Substitutions in a nanobody designed against a Spo0A C-terminal domain protein

The target was a sporulation initiation factor Spo0A C-terminal domain-containing protein from Eubacteriales.

Target sequence: MRQKIQLLLHRAGVFNYYCGYQYFIRSVELAVQDPDRLQSIQKEIYIIVASEFRTTITSVERDIRTIRDVMMKNGGEQLLIQMTGSSAWSHKVPYPRDLIAIFCDYLLRECC

Starting nanobody, numbered sequentially along its chain: EVQLVESGGGLVQAGGSLRLSCVASGIGANVDKMAWYRQPPGNERDWVATIFDDRTHYADSVKGRFTVSRDNAKNTLYLQMNSLEPEDTATYYCWDLDTGIWGQGTLVTVSS

The predicted pose of the binder on its target:
């Protein structure tokens, strides 16, 4: 699962030297483990990521926003259309929570 | 401006229990988003437990044995440690996940 997330991020120009790289991967992993966590992302995902990486919730949020911005500059729109099978993301910038949900749903479909 | 002071550490035999406290003080101090970490001798600080409002999260190594809680009226975070093992020997720190402020630590030694 982690390797698949990394490959998708790489396609959108996101590499391991971005501070939010590991935060985003871990956030997707937590969502796949329990999708209900997406209903309260700060309390159910970001707090765990911040705890595990010994950082603050604000830093996790900021760095994941950076991951989103990098993706959208590097073909992210087309990637999201391919991942969702829908043009709903054409000319749209997802919130970080939506991005994590898209990866989560994609991975759950691909595993089955 | 905000300070965190841990207390309640000491020497305890294996199988025993101990309760740690962390008092937050200063203007604007609160215990809304807090974590416990521990640093075993010669090792890195490891995450132990986190509390965000009414939601708690635990590292696998302490799940079922440790309980994090707080008293907002006293700006105090607690860690109840039960069924202590020698591997729990460490300096325990509280951490504010919003500000990045650490406490000074309290030493817990578990003898076999």
């Amino acid at each position: 699962m982690r390797q698949k997330i990394q490959l998708l991020l790489h396609r959108a120009g996101v590499f391991n030297y971005y501070c939010g790289y590991q935060y985003f991967i871990r956030s997707v992993e937590l969502a796949v483990q329990d999708p209900d966590r997406l209903q309260s992302i700060q309390k159910e995902i970001y707090i765990i990521v911040a705890s595990e990486f010994r950082t603050t919730i604000t830093s996790v949020e900021r760095d994941i926003r950076t991951i989103r911005d990098v993706m959208m500059k590097n073909g992210g729109e087309q990637l999201l259309i391919q991942m969702t099978g829908s043009s709903a993301w054409s000319h749209k910038v997802p919130y970080p929570r939506d991005l994590i949900a898209i990866f989560c749903d994609y991975l759950l479909r691909e595993c089955c | 401006e905000v300070q965190l002071v841990e207390s309640g550490g000491g020497l305890v035999q294996a199988g025993g229990s101990l309760r740690l406290s962390c008092v937050a003080s200063g203007i604007g101090a609160n215990v809304d988003k807090m974590a416990w970490y521990r640093q075993p001798p010669g090792n890195e600080r490891d995450w132990v437990a986190t509390i965000f409002d009414d939601r708690t999260h635990y590292a696998d190594s302490v799940k079922g044995r440790f309980t994090v809680s707080r008293d907002n009226a006293k700006n105090t975070l607690y860690l109840q440690m039960n069924s202590l093992e020698p591997e729990d020997t460490a300096t325990y720190y509280c951490w504010d996940l919003d500000t990045g402020i650490w406490g000074q630590g309290t030493l817990v030694t578990v003898s076999s």

All structures and changes in binding described here were predicted by computation, not observed in experiments.

The first variant made the substitution F52->I in the nanobody's CDR2, where the phenyl ring lay against target residues Q42, K43, I47 and I57. It scored far below the starting design, which remained the current lead. The variant could not be placed reliably on the target. Isoleucine is hydrophobic too, but its shorter, branched shape probably could not cover the same surface as a flat ring.

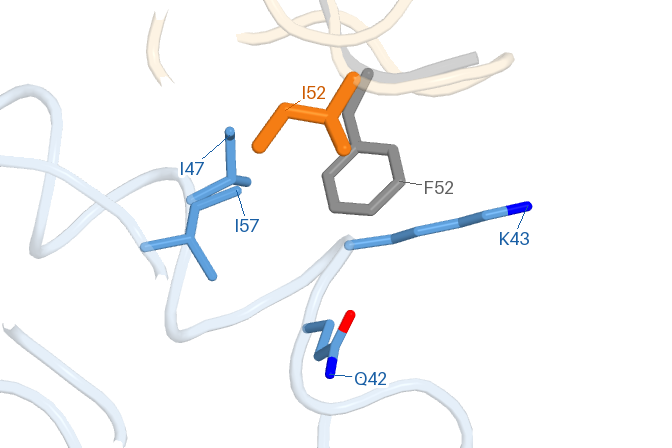
F52->I overlaid on the earlier pose, with the old side chain gray, the new one orange and target Q42, K43, I47 and I57 blue. Dashes in these pictures mark polar contacts in a single prediction; the text follows the consensus of the predictions, so the two can differ.

F52->R was next paired with L97->F. Besides the CDR2 ring, this changed a CDR3 leucine that rested on target I47 and A50 and shared a backbone hydrogen bond with target I57. Predicted affinity fell sharply, and no dependable binding mode emerged. A charge beside the target's isoleucines and a bulkier group at position 97 could each have been responsible.

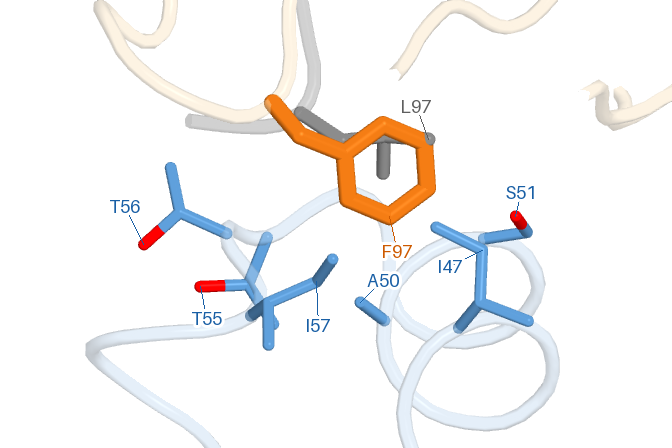
L97->F superimposed on the earlier pose, with target I47, A50, S51, T55, T56 and I57.

R55->N replaced a CDR2 arginine that leaned on the target's E44 and formed a salt bridge with it. The variant was predicted to bind much more weakly, and its position on the target was uncertain. Asparagine has neither the charge nor the reach of arginine, so the lost ion pair was the likely cause.

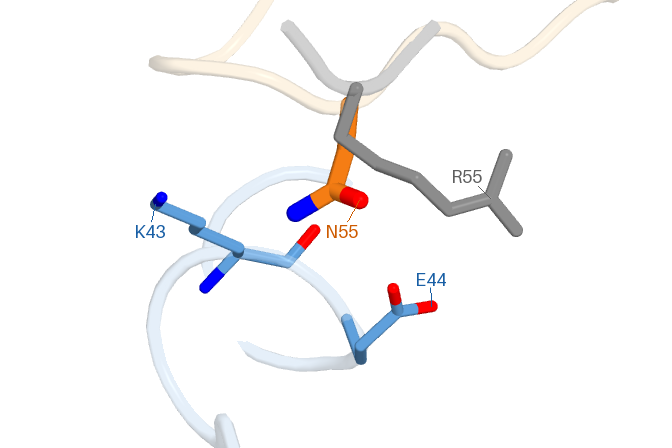
R55->N laid onto the earlier pose, beside target K43 and E44.

D53->F and R55->Y put aromatic rings in place of the CDR2 residues that paired with target K43 and E44, respectively. This was a far poorer predicted binder, with no convincing complex. Neither ring could form a salt bridge. Since changing R55 alone had already been costly, the result said little about position 53.

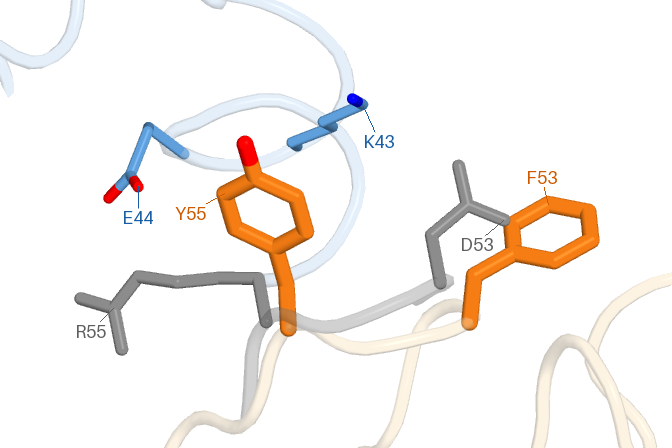
D53->F and R55->Y, with target K43 and E44.

F52->P returned to the ring lying across target Q42, K43, I47 and I57. The substitution was expected to reduce affinity greatly, and the model settled on no clear pose. Proline offers much less surface and restricts the backbone, so it may have both uncovered the patch and distorted CDR2.

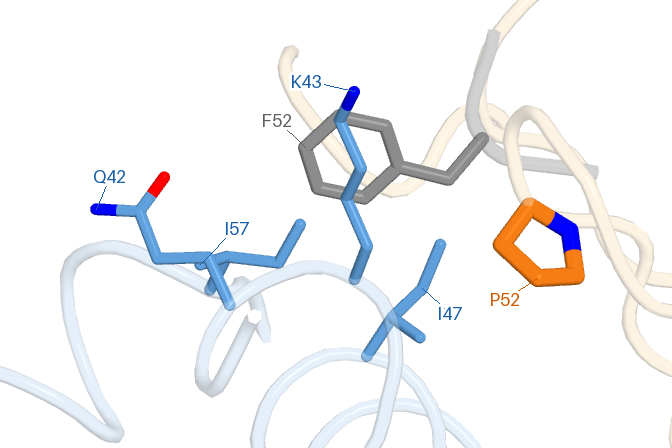
F52->P, with target Q42, K43, I47 and I57.

R55->L and L97->I together altered the partner of target E44 and the leucine on target I47 and A50. The pair scored well below the current lead and could not be positioned with confidence. Leucine cannot complement a carboxylate, which might have been explanation enough, though isoleucine's branch near the backbone could also have fitted poorly at 97.

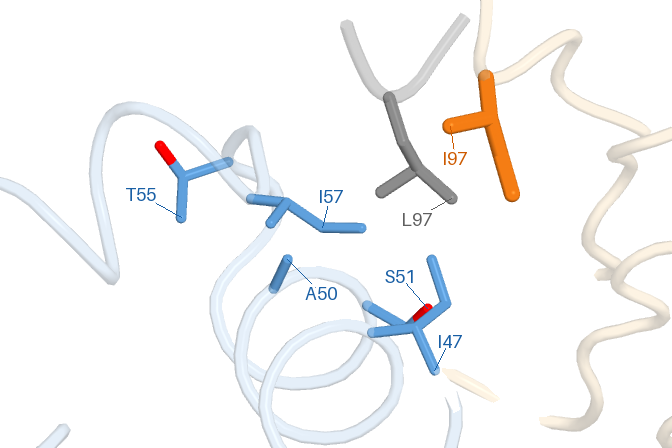
L97->I among target I47, A50, S51, T55 and I57.

W95->Q and T99->Q both lay in CDR3, where the tryptophan packed against target T55 and the threonine only grazed target T56. Predicted affinity fell, and the binding mode was unresolved. Losing the broad indole surface seemed the likelier cause, given how little T99 touched, but the substitutions were not tested separately.

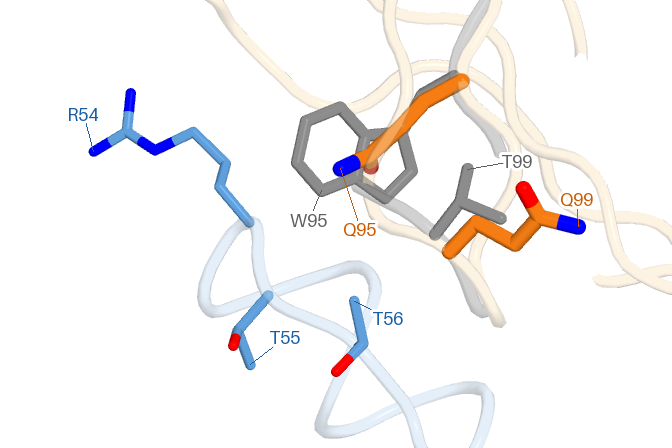
W95->Q and T99->Q near target R54, T55 and T56.

R55->N was then combined with L97->G, changing the arginine paired with target E44 and the leucine over target I47 and A50. The variant was predicted to bind far more weakly and had no trustworthy pose. Glycine would have removed the side-chain packing and loosened the loop, but its effect could not be separated from the cost of R55->N.

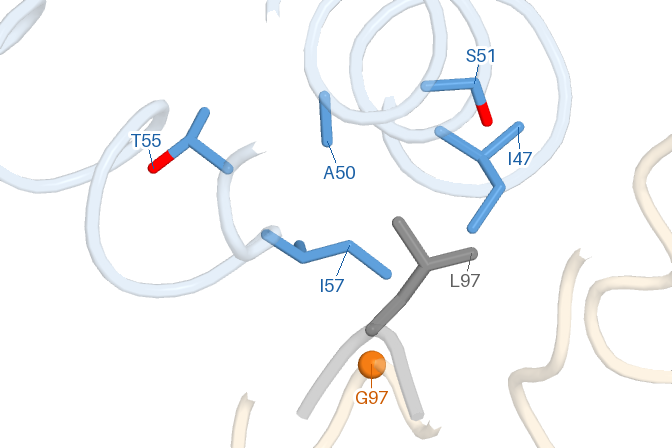
L97->G overlaid on the earlier pose, with target I47, A50, S51, T55 and I57.

W95->T and L97->I placed beta-branched residues at the CDR3 positions that contacted target T55 and target I47, A50 and I57, respectively. The result was a much poorer predicted binder, with no reliable placement. Threonine covers far less surface than tryptophan, and isoleucine redistributes leucine's bulk, so either could have spoiled the loop's fit.

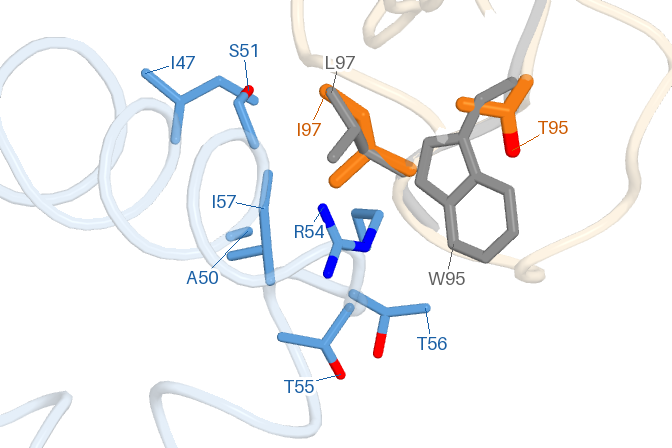
W95->T and L97->I on the earlier pose, with target I47, A50, S51, R54, T55, T56 and I57.

T99->Y changed only the CDR3 threonine that brushed target T56. It scored above the starting design and became the current lead, so the variants that followed carried Y99. The tyrosine made no lasting contact with the target, but the nanobody's W95 gained a hydrogen bond to the backbone of target T55. The benefit was therefore probably indirect, perhaps a small adjustment of CDR3 that positioned the tryptophan better.

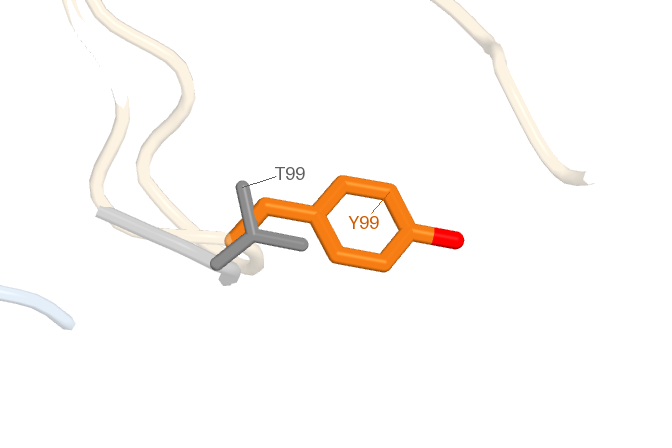
T99->Y, with no target residue close enough to be drawn.

K33->R and H57->Y came next. The CDR1 lysine packed against target I57, while the CDR2 histidine hydrogen-bonded to the backbone of target K43 and lay along the helix bearing target I48. Predicted affinity dropped steeply, and no well-defined complex was found. Both replacements were larger than the originals, so crowding at either site was plausible.

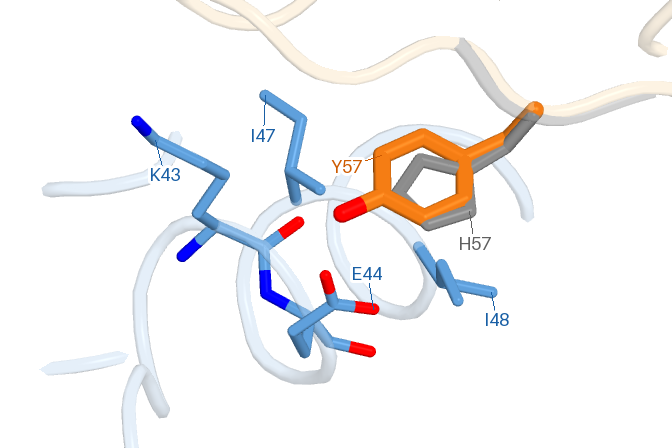
H57->Y superimposed on the earlier pose, with target K43, E44, I47 and I48.

L97->M was made alone, at the leucine that sat on target I47 and A50 and bonded through its backbone to target I57. It scored far below the current lead and lacked a credible pose. Methionine is similarly hydrophobic and could in principle keep the backbone bond, which suggested that leucine's particular shape mattered more than an unbranched, flexible chain could make up for.

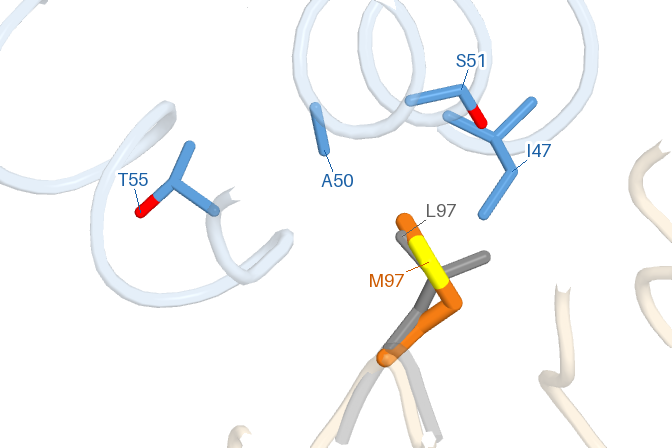
L97->M, with target I47, A50, S51 and T55.

R55->K and L97->Q again changed the residues facing target E44 and target I47 and A50. The combination was expected to reduce affinity substantially, and its pose was indeterminate. Lysine kept the positive charge but lacked arginine's forked hydrogen-bonding group, while glutamine brought a polar amide to a nonpolar patch. With position 97 already so sensitive, whether lysine could serve at 55 remained open.

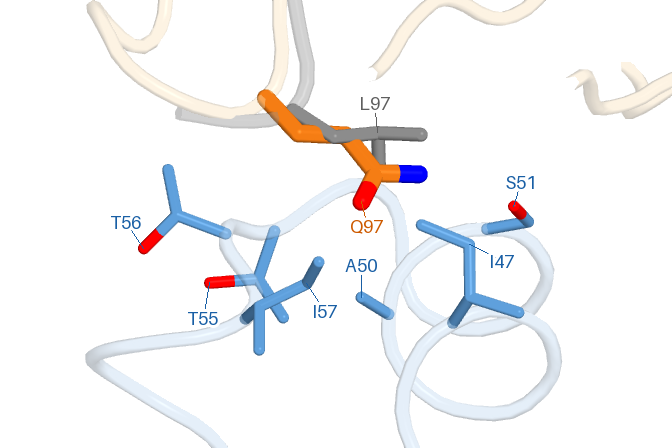
L97->Q laid onto the earlier pose, with target I47, A50, S51, T55, T56 and I57.

F52->A removed the ring from target Q42, K43, I47 and I57, and was accompanied by G100->Y at a CDR3 glycine that scarcely reached target T56. The variant was predicted to bind more weakly than the current lead. It adopted a different pose, with A52 against target R109 and Y100 hydrogen-bonded to target D105. Losing the ring may have undermined the original site, although the new tyrosine could also have encouraged the move.

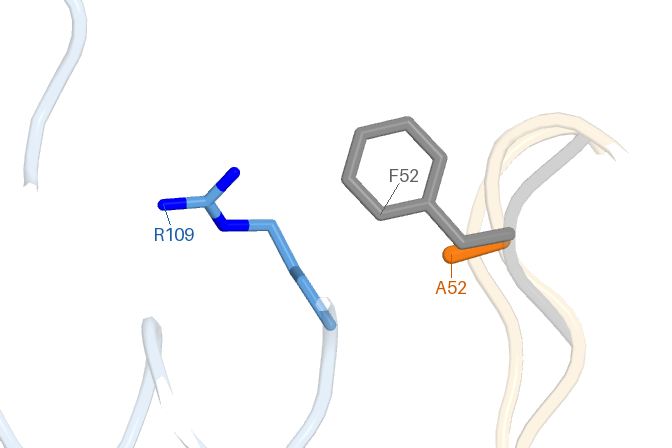
F52->A with the old binder laid onto the new pose, beside target R109.

T50->S and D53->L both fell in CDR2. The threonine packed on target I47 and hydrogen-bonded to target S51, and the aspartate formed a salt bridge with target K43. Predicted affinity rose markedly, and this variant became the current lead, carrying S50 and L53 forward with Y99. Serine kept both of threonine's interactions, whereas leucine had no persistent target contact. The nanobody's H57 now also packed on target I47, and its framework W47 lost contact with target E52. Removing threonine's methyl group may have let CDR2 settle better around target I47, and the aspartate's salt bridge may have been worth little if it was exposed to solvent. Neither substitution was tested alone, so the credit belonged to the pair.

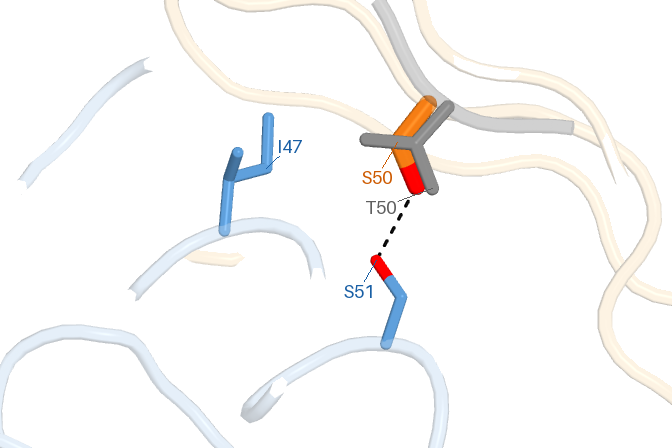
T50->S beside target I47 and S51.

F52->W enlarged the ring that lay on target Q42, K43, I47 and I57. It was a far poorer predicted binder than the current lead. Tryptophan touched the same residues, so the contacts alone did not explain the loss. Together with the other replacements here, it suggested a site closely matched to the size and shape of a phenyl ring.

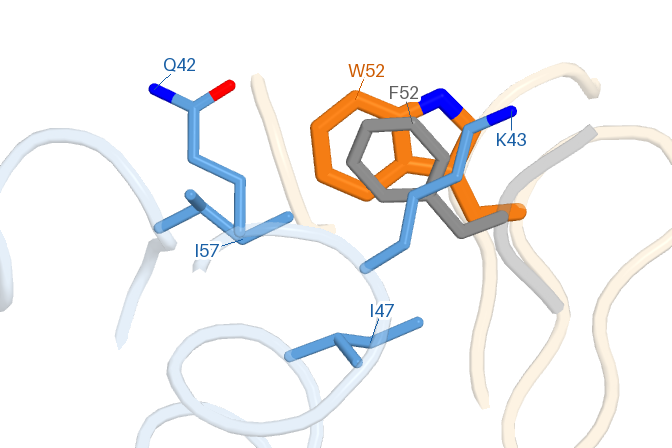
F52->W, with target Q42, K43, I47 and I57.

K33->W replaced the CDR1 lysine that rested on target I57. The variant scored far below the current lead, and no reliable pose was obtained. Although tryptophan might seem a natural partner for isoleucine, the nanobody's F52 and L97 already converged on that residue, and a slender, flexible lysine probably fitted where a rigid indole could not.

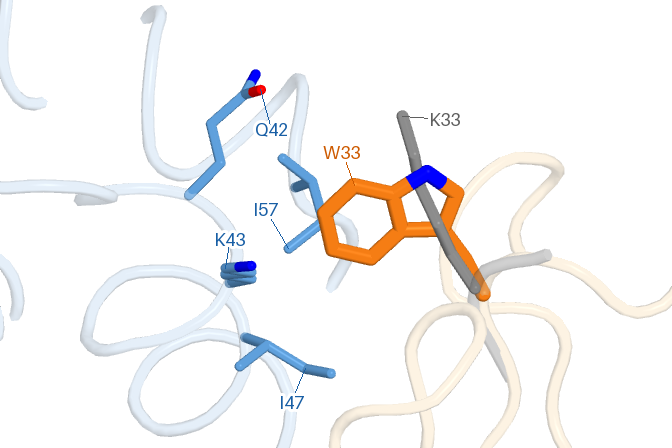
K33->W near target Q42, K43, I47 and I57.

H57->Y was then made on its own, at the histidine that hydrogen-bonded to the backbone of target K43 and packed on target I47 and I48. Predicted affinity fell by a wide margin. Tyrosine retained those interactions, but the nanobody's R55 no longer packed against target E44. The longer ring may have nudged this important neighbor aside, though that small change in contacts did not fully explain so large a loss.

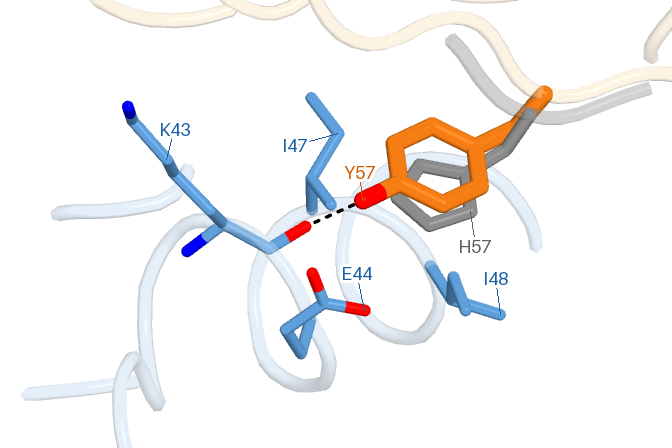
H57->Y, with target K43, E44, I47 and I48.

The best design overall carried T50->S, D53->L and T99->Y. It was predicted to bind far more tightly than the starting nanobody, and its interface was modelled with confidence.

Final sequence: EVQLVESGGGLVQAGGSLRLSCVASGIGANVDKMAWYRQPPGNERDWVASIFLDRTHYADSVKGRFTVSRDNAKNTLYLQMNSLEPEDTATYYCWDLDYGIWGQGTLVTVSS

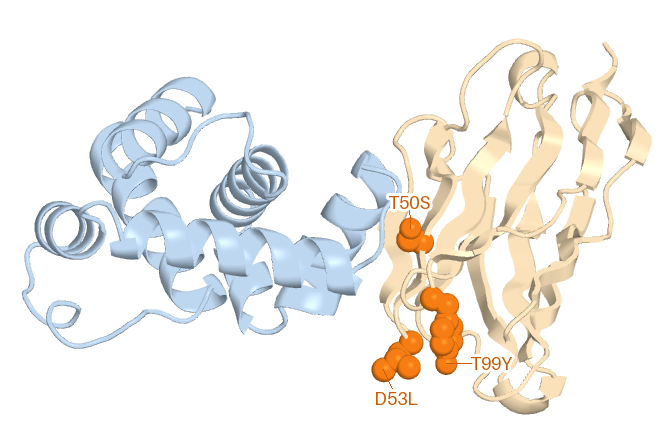
The final complex, with the target pale blue, the nanobody pale orange and the side chains that differ from the start as orange spheres.

Taken together, the predictions favored a closely fitted nonpolar center on target I47, A50 and I57. On the nanobody, that meant phenylalanine at 52, leucine at 97 with its backbone bond to target I57, and a slim lysine at 33. Around that center they favored arginine at 55 opposite target E44, a compact histidine at 57 on the backbone of target K43, a small hydroxyl side chain at 50 for target S51, and tryptophan at 95 against target T55. The framework also contributed, with the nanobody's Y37 and W47 on target S51 and its Y37, E44 and R45 engaging target R54, although these positions were never varied.

The predictions argued against resizing or reshaping the central side chains, even with similar chemistry, against removing the charge at 55, and against adding bulk at 33 or 57. The predicted gains came instead from tyrosine at the peripheral position 99, and from trimming position 50 to serine while giving up the salt bridge to target K43 for leucine at 53.